# An antibody Fv against a DUF4926 protein from Pseudomonas japonica

The starting design was an antibody Fv seated mainly on one loop of its target, a DUF4926 domain-containing protein from Pseudomonas japonica. Both the complexes and the binding outcomes described here were predicted by modeling, not measured.

Target sequence: MFKEYDVVVAVNSLSDQVFPGCTGVVLLCLDSDHYEVEFVDGDGESLEVLTVSEAALELKEDSGQS

Starting design: VH: EVQLVESGGGLVQPGGSLRLSCAASGFSISKNAIHWVRQAPGKGLEWVAYIDLKIDVASYADSVKGRFTISADTSKNTAYLQMNSLRAEDTAVYYCARIGKGKGFAYDYWGQGTLVTVSS VL: DIQMTQSPSSLSASVGDRVTITCRASQSIEDWLAWYQQKPGKAPKLLIYSATTLQSGVPSRFSGSRSGTDFTLTISSLQPEDFATYYCQQSWQLPFTFGQGTKVEIK

This is the structural model for those sequences.
């Protein structure tokens, strides 16, 4: 389960701009299995906001929120 | 016109090092990911590594991790593959290829390859 | 890692024949599959991307299709210049992986 503001990495291809290894930040936890994630470039600028399943993501950095 | 030109291949002893270059023209390596794909003589294709400067990522196949380092110099529009601790099984033609935009992350352009031979 | 299994490993056919090459993924990769042609001594050339989309400049006799995890490259009427080895490649997950290749020989 991911939390809001977790830093995540795409595990599989998600769109023409978001491929495996792309970093994102969880914006919303939509349900137990789906998340709204903002994928970003190396400068932290938004590439795309996508709704993705938990299986498409891997945790990179815990948000530290409780 | 889009071109990729590999250079730096040659004969090297096991344990040695080589640095391959992939000079790009007709597009910017800051906007397109560059992958290295190799082909052992008479064999199929194997992904080696990639660099994507737009998202600041480099990644490696397990078989080369810790021995190979991919980098880029945007002022020369050139990607590099530093190969250390070379082994006989690294013998191959090394291609660089770019990811085509909007093409399902397929490689739409390839260089002609540079041969690396690792032999005693 | 995702294994891509091509069949056949090789085939011989006559000019004008319909040729079919198949590629099976070891798990779902949706449509994230490409087909390449490689002639001896040359780099691979992209034929099909996203499973079914023909790359610009590629003759219309080439086509791709998908059924689940089974992918097919078809050459509707084989030409002499189609003598080559063909590879499928998945771009769903790293490491990107290729099928072992299918060598097409003209009789």
């Amino acid at each position: 389960m991911f939390k809001e503001y977790d830093v995540v990495v795409a595990v599989n291809s998600l769109s023409d701009q978001v491929f495996p290894g792309c970093t994102g930040v969880v914006l919303l936890c939509l349900d137990s299995d789906h998340y709204e994630v903002e994928f970003v470039d190396g400068d932290g600028e938004s590439l795309e906001v996508l709704t993705v399943s938990e299986a498409a993501l891997e945790l990179k950095e815990d948000s530290g929120q409780s | 016109e889009v071109q990729l030109v590999e250079s730096g291949g040659g004969l090297v002893q096991p344990g040695g090092s080589l640095r391959l270059s992939c000079a790009a023209s007709g597009f910017s390596i800051s906007k397109n990911a560059i992958h290295w794909v190799r082909q052992a003589p008479g064999k199929g294709l194997e992904w080696v590594a990639y660099i994507d400067l737009k998202i600041d990522v480099a990644s490696y196949a397990d078989s080369v991790k810790g021995r190979f380092t991919i980098s880029a110099d945007t002022s020369k529009n050139t990607a590099y593959l530093q190969m250390n601790s070379l082994r006989a099984e690294d013998t191959a033609v090394y291609y660089c290829a770019r990811i085509g935009k909007g093409k399902g992350f397929a490689y739409d352009y390839w260089g002609q390859g540079t041969l690396v031979t690792v032999s005693s | 890692d995702i294994q891509m299994t091509q069949s056949p490993s090789s085939l011989s056919a006559s000019v004008g024949d319909r040729v079919t090459i198949t590629c099976r993924a070891s798990q779902s990769i949706e449509d994230w599959l490409a087909w390449y042609q490689q002639k001896p001594g040359k780099a691979p050339k992209l034929l099909i991307y996203s499973a079914t989309t023909l790359q610009s400049g590629v003759p219309s006799r080439f086509s791709g299709s998908r059924s689940g995890t089974d992918f097919t490259l078809t050459i509707s009427s084989l030409q002499p210049e189609d003598f080559a080895t063909y590879y499928c490649q998945q771009s769903w997950q790293l490491p990107f992986t290729f099928g072992q290749g299918t060598k097409v020989e003209i009789k």

Numbering runs sequentially along each chain. Binder residues are marked heavy or light, and unmarked ones belong to the target.

Heavy Y50, D52, I55 and F105 gathered around target F19, with heavy F105 also lying along S13, S15, D16 and V18. Light W32 and light residues 91 to 94 covered N12, S13, S15 and P20. Heavy K54 reached a second loop at G42.

## Across the binding face

Step 1 combined heavy K54I, heavy F105E and light W92L. Heavy K54 had a backbone hydrogen bond with G42, heavy F105 lay against the main loop, and light W92 touched N12 and bonded to the S13 backbone. Predicted affinity fell sharply, and the variant could not be placed reliably. A carboxylate near D16 and F19 may have been a poor fit, though any of the changes could have contributed.

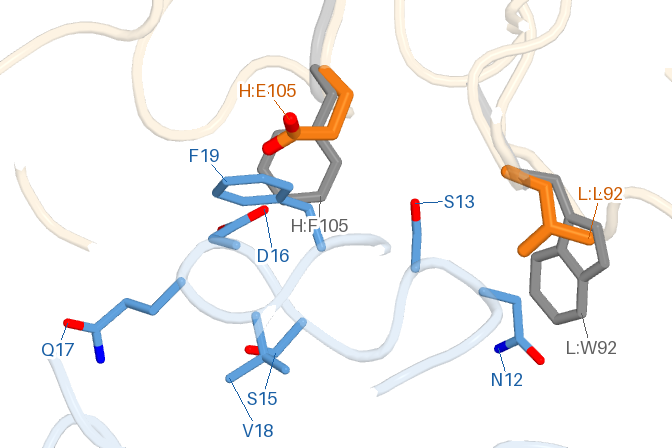
Heavy F105E and light W92L laid onto the earlier pose near target N12, S13, D16 and F19, with old side chains gray, new ones orange and target residues blue. The close-ups each come from a single predicted structure, whose polar contacts are dashed; some don't hold up in repeat predictions, and the text doesn't count them.

Step 2 tried heavy N32Y, at a CDR-H1 position with no stable target contact. It was predicted to be tolerated, with no gain. The tyrosine found no partner either, so the starting design remained the running best.

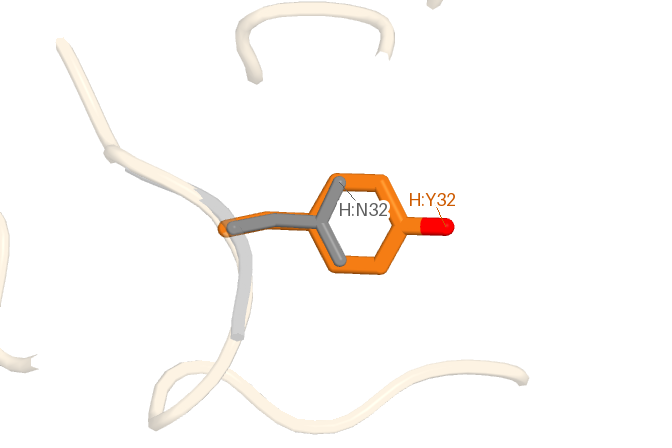
Heavy N32Y, with no target residue near enough to draw.

Step 3 made heavy D52S, A58K and K101S, of which only heavy D52 had touched the target, at F19. The calculation favored the set, and it became the running best. None of the new residues held a steady contact, so contacts did not explain the gain. Removing an aspartate facing an acidic target may have helped, but no change was tested alone.

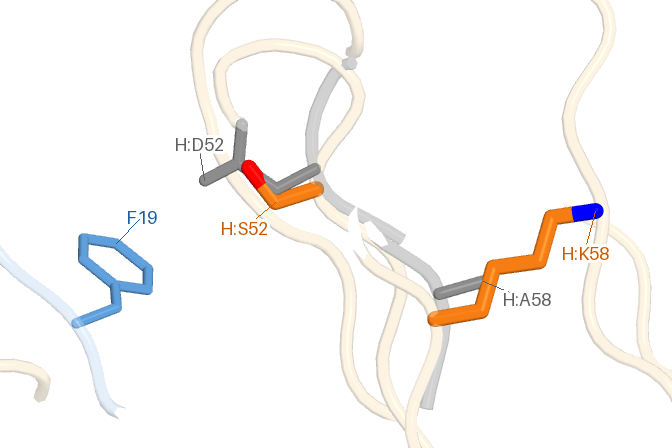
Heavy D52S and A58K, shown with target F19.

## CDR-H2, the G42 loop and nearby contacts

In step 4, heavy D56L replaced a residue that only grazed G42. Predicted affinity held level, and the change was dropped. Leucine did rest against G42, but a glycine probably offered too little surface to matter.

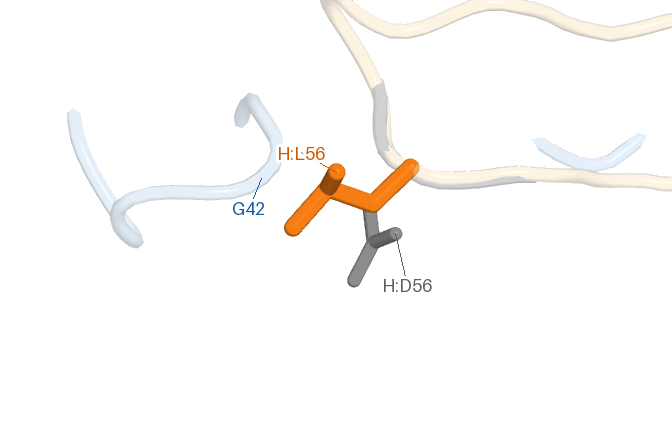
Heavy D56L beside target G42.

Step 5 brought together heavy I55D, D56R and F105W. Heavy I55 had leaned on F19 and C22, heavy D56 had brushed G42, and heavy F105 had covered S13, D16, V18 and F19. The set was expected neither to enhance nor to reduce affinity and was not kept. The arginine formed a salt bridge with D43 and bonded to the G42 backbone, while the tryptophan bonded to the S15 backbone. The aspartate, however, left F19 and C22, so gains and losses may have canceled.

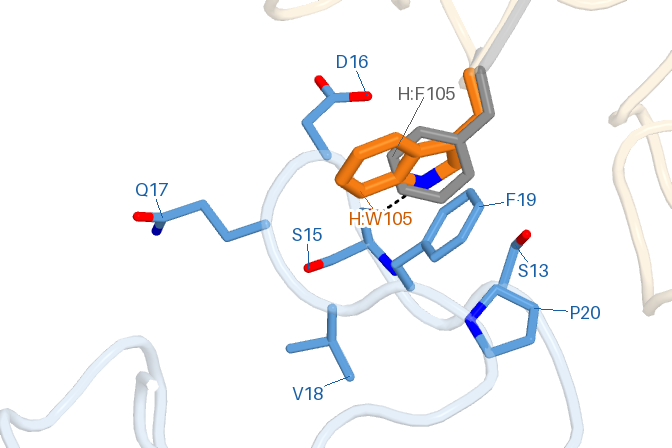
Heavy F105W against target S15, D16, Q17, V18 and F19.

Step 6 combined heavy S52D, heavy K54Y and light W92F. The serine had no consistent contact, the lysine had its G42 backbone bond, and the tryptophan engaged N12 and S13. These changes were predicted to diminish binding and were discarded. Yet the backbone bonds survived, and the tyrosine added packing on D41 and L47. A cost from restoring the aspartate would agree with step 3, but remained unproven.

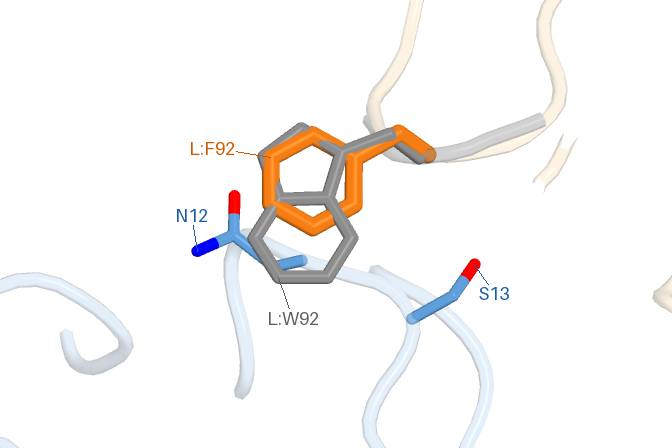
Light W92F next to target N12 and S13.

Step 7 tested heavy D56T, again at the fringe of G42. The calculation showed no preference, so the aspartate stayed. Threonine made equally little contact, suggesting, as leucine had, that this position mattered little.

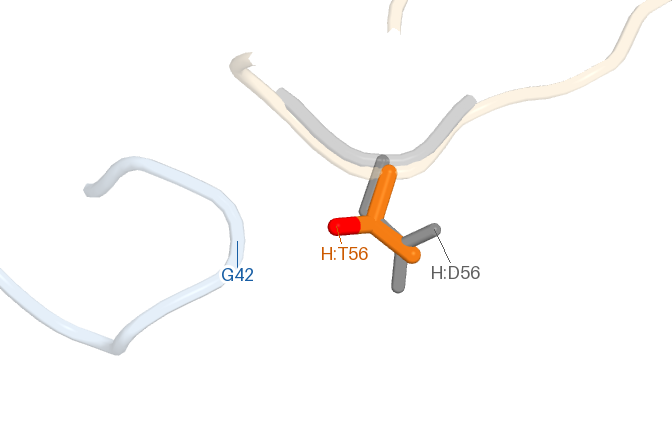
Heavy D56T near target G42.

## Around F19 and P20

Heavy Y50K, in step 8, replaced a ring that lay against F19 and hydrogen bonded to the P20 backbone. It was predicted to be severely damaging, and no dependable pose emerged. One plausible cause was the cost of burying a charge beside these nonpolar residues.

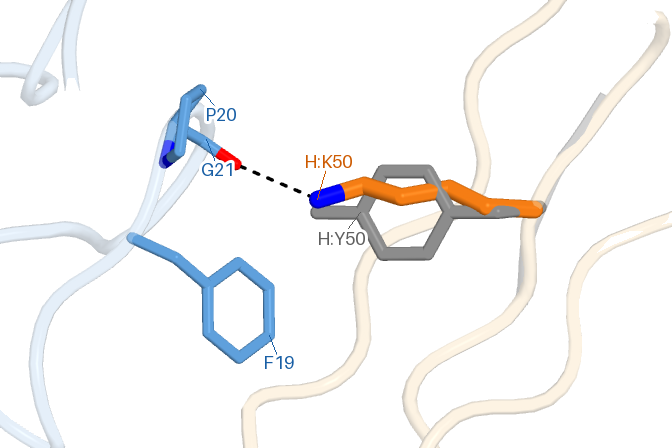
Heavy Y50K with target F19, P20 and G21.

Step 9 put heavy I55R at the contact with F19 and C22. Predicted affinity was about the same, and the running best stood. Arginine preserved both contacts, presumably through its aliphatic stem, and added a bond to the Q17 backbone without evident benefit.

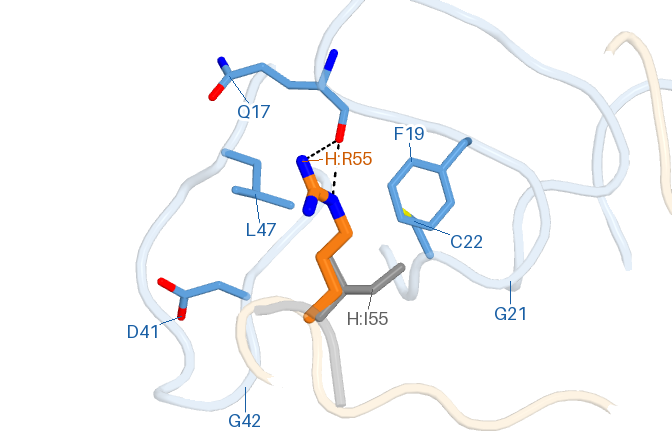
Heavy I55R among target Q17, F19 and C22.

Step 10, heavy Y50A, removed the tyrosine's F19 packing and P20 bond. The change was predicted to be tolerated, though it was not adopted. Alanine made no lasting contact, so the tyrosine appeared dispensable. That pointed to lysine itself as the problem in step 8.

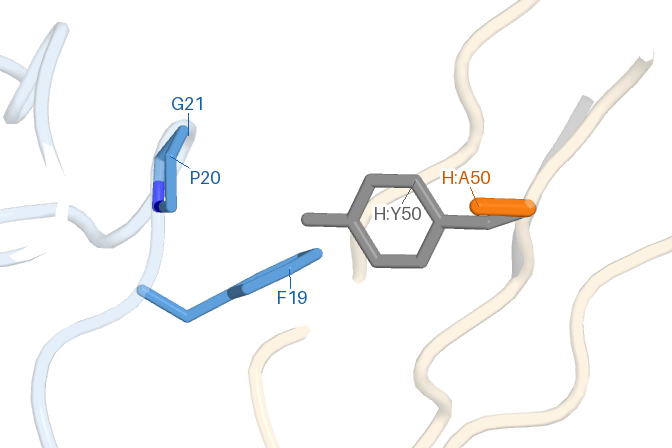
Heavy Y50A opposite target F19, P20 and G21.

## The N12 to F19 loop and its flanks

Step 11 was light W92N, where the tryptophan touched N12 and shared a backbone bond with S13. With predicted affinity essentially unchanged, it was set aside. The N12 packing disappeared, but the backbone bond persisted, light W32 gained a bond to the S13 backbone, and heavy F105 touched S15. The large ring seemed unnecessary.

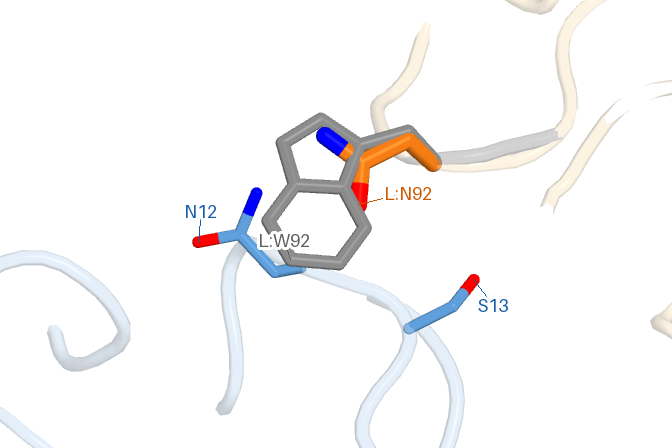
Light W92N alongside target N12 and S13.

Step 12 joined heavy K54F, G102L and F105Y. The old residues had, respectively, bonded to G42, skimmed D16, and covered S13, D16, V18 and F19. The calculation neither favored nor disfavored the set, and it was left behind. Phenylalanine added packing on D41 and L47, leucine met D16, and tyrosine bonded to the backbone from S15 through V18. The extra contacts brought no net gain, for no obvious reason.

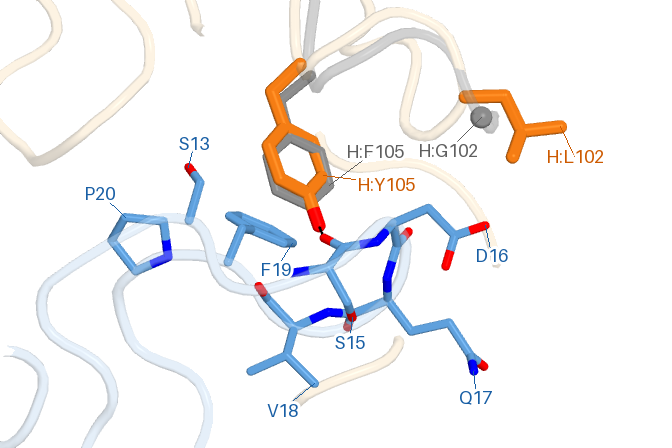
Heavy F105Y and G102L along target S15, D16, Q17, V18 and F19.

In step 13, heavy I55V trimmed one carbon from the side chain resting on F19 and C22. This was predicted to be advantageous and joined the running best. Valine kept both contacts and also touched D41, while heavy F105 picked up S15. The shorter side chain may have let the loops settle more snugly.

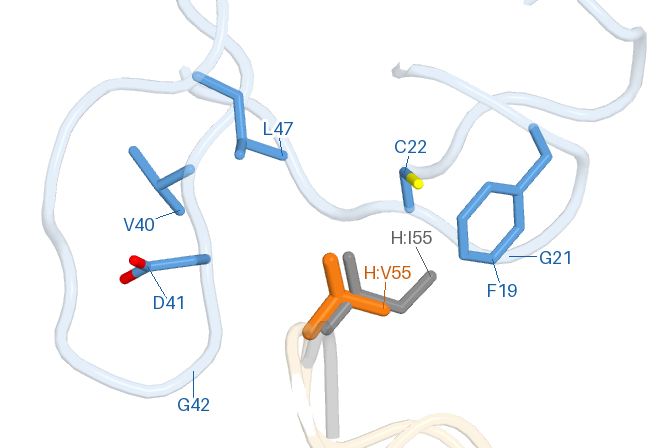
Heavy I55V with target F19, C22 and D41.

Step 14 made heavy F105H, where the phenylalanine lay across S13, S15, D16, V18 and F19. The change was predicted to boost binding and was carried forward. Histidine still packed against S13 and F19, and it hydrogen bonded to S13 and to the backbone of S15 and D16. Heavy G102 also gained a bond to D16. A compact polar ring likely suited a site that mixed an aromatic neighbor with exposed polar groups.

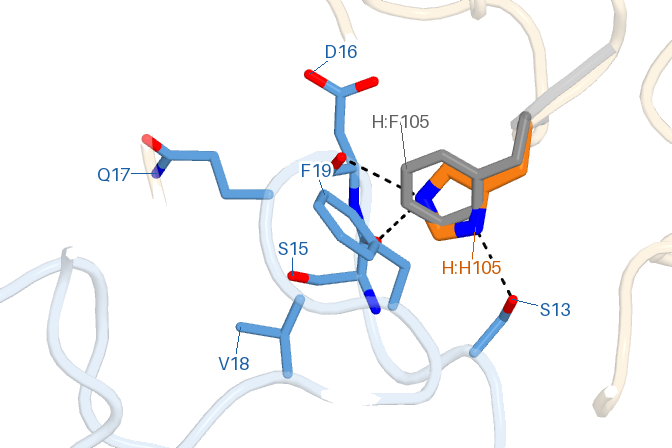
Heavy F105H near target S13, S15, D16 and F19.

Step 15, heavy H105K, exchanged that ring, with its S13, S15, D16 and F19 contacts, for a flexible cation. The calculation strongly disfavored it, so histidine stayed. Lysine kept the backbone bonds and F19 contact but lost S13. Although heavy A33 now touched F19, heavy S52 and V55 came away from it, and light F96 left P20. Hydrogen bonding alone apparently could not replace the ring's shape.

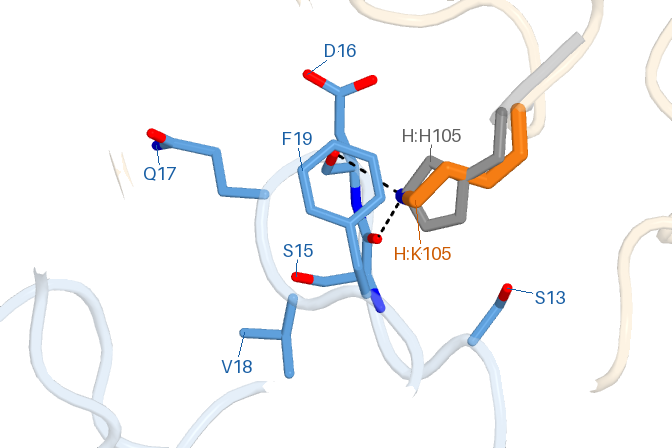
Heavy H105K near target S13, S15, D16 and F19.

## The interface as a whole

The best design overall came from step 14 and carried heavy D52S, I55V, A58K, K101S and F105H. Its interface was modeled with confidence, and its predicted affinity was far above the start's.

Final design: VH: EVQLVESGGGLVQPGGSLRLSCAASGFSISKNAIHWVRQAPGKGLEWVAYISLKVDVKSYADSVKGRFTISADTSKNTAYLQMNSLRAEDTAVYYCARIGSGKGHAYDYWGQGTLVTVSS VL: DIQMTQSPSSLSASVGDRVTITCRASQSIEDWLAWYQQKPGKAPKLLIYSATTLQSGVPSRFSGSRSGTDFTLTISSLQPEDFATYYCQQSWQLPFTFGQGTKVEIK

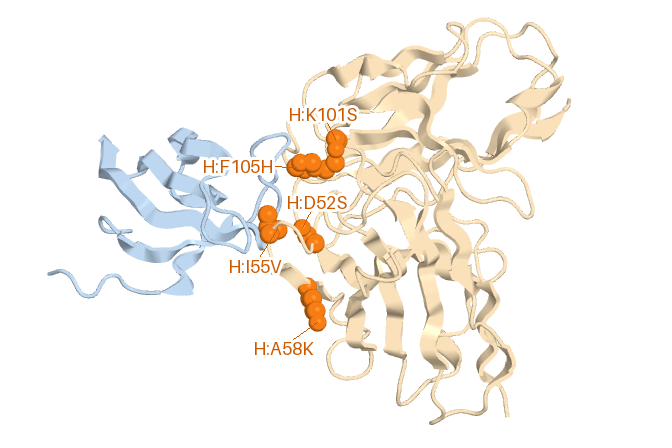
The final complex, with the target pale blue, the binder pale orange and side chains that differ from the start as orange spheres.

The predictions favored a binder that surrounded F19 and P20 while hydrogen bonding to S13, S15 and D16. That meant a compact polar ring at heavy 105, a small branched hydrophobe at heavy 55, and the three step 3 changes kept as a group. Light W32, L94 and F96 supplied packing but were never varied. Heavy 54 and light 92 bonded through their backbones, light 92 accepted asparagine, and heavy 50 accepted tyrosine or alanine.

The clearest thing to avoid was lysine at heavy 50 or 105. Acidic residues at heavy 52 or 105 were suspect only from combined changes, and added bulk at heavy 32 or new side chains at heavy 56 brought no predicted benefit.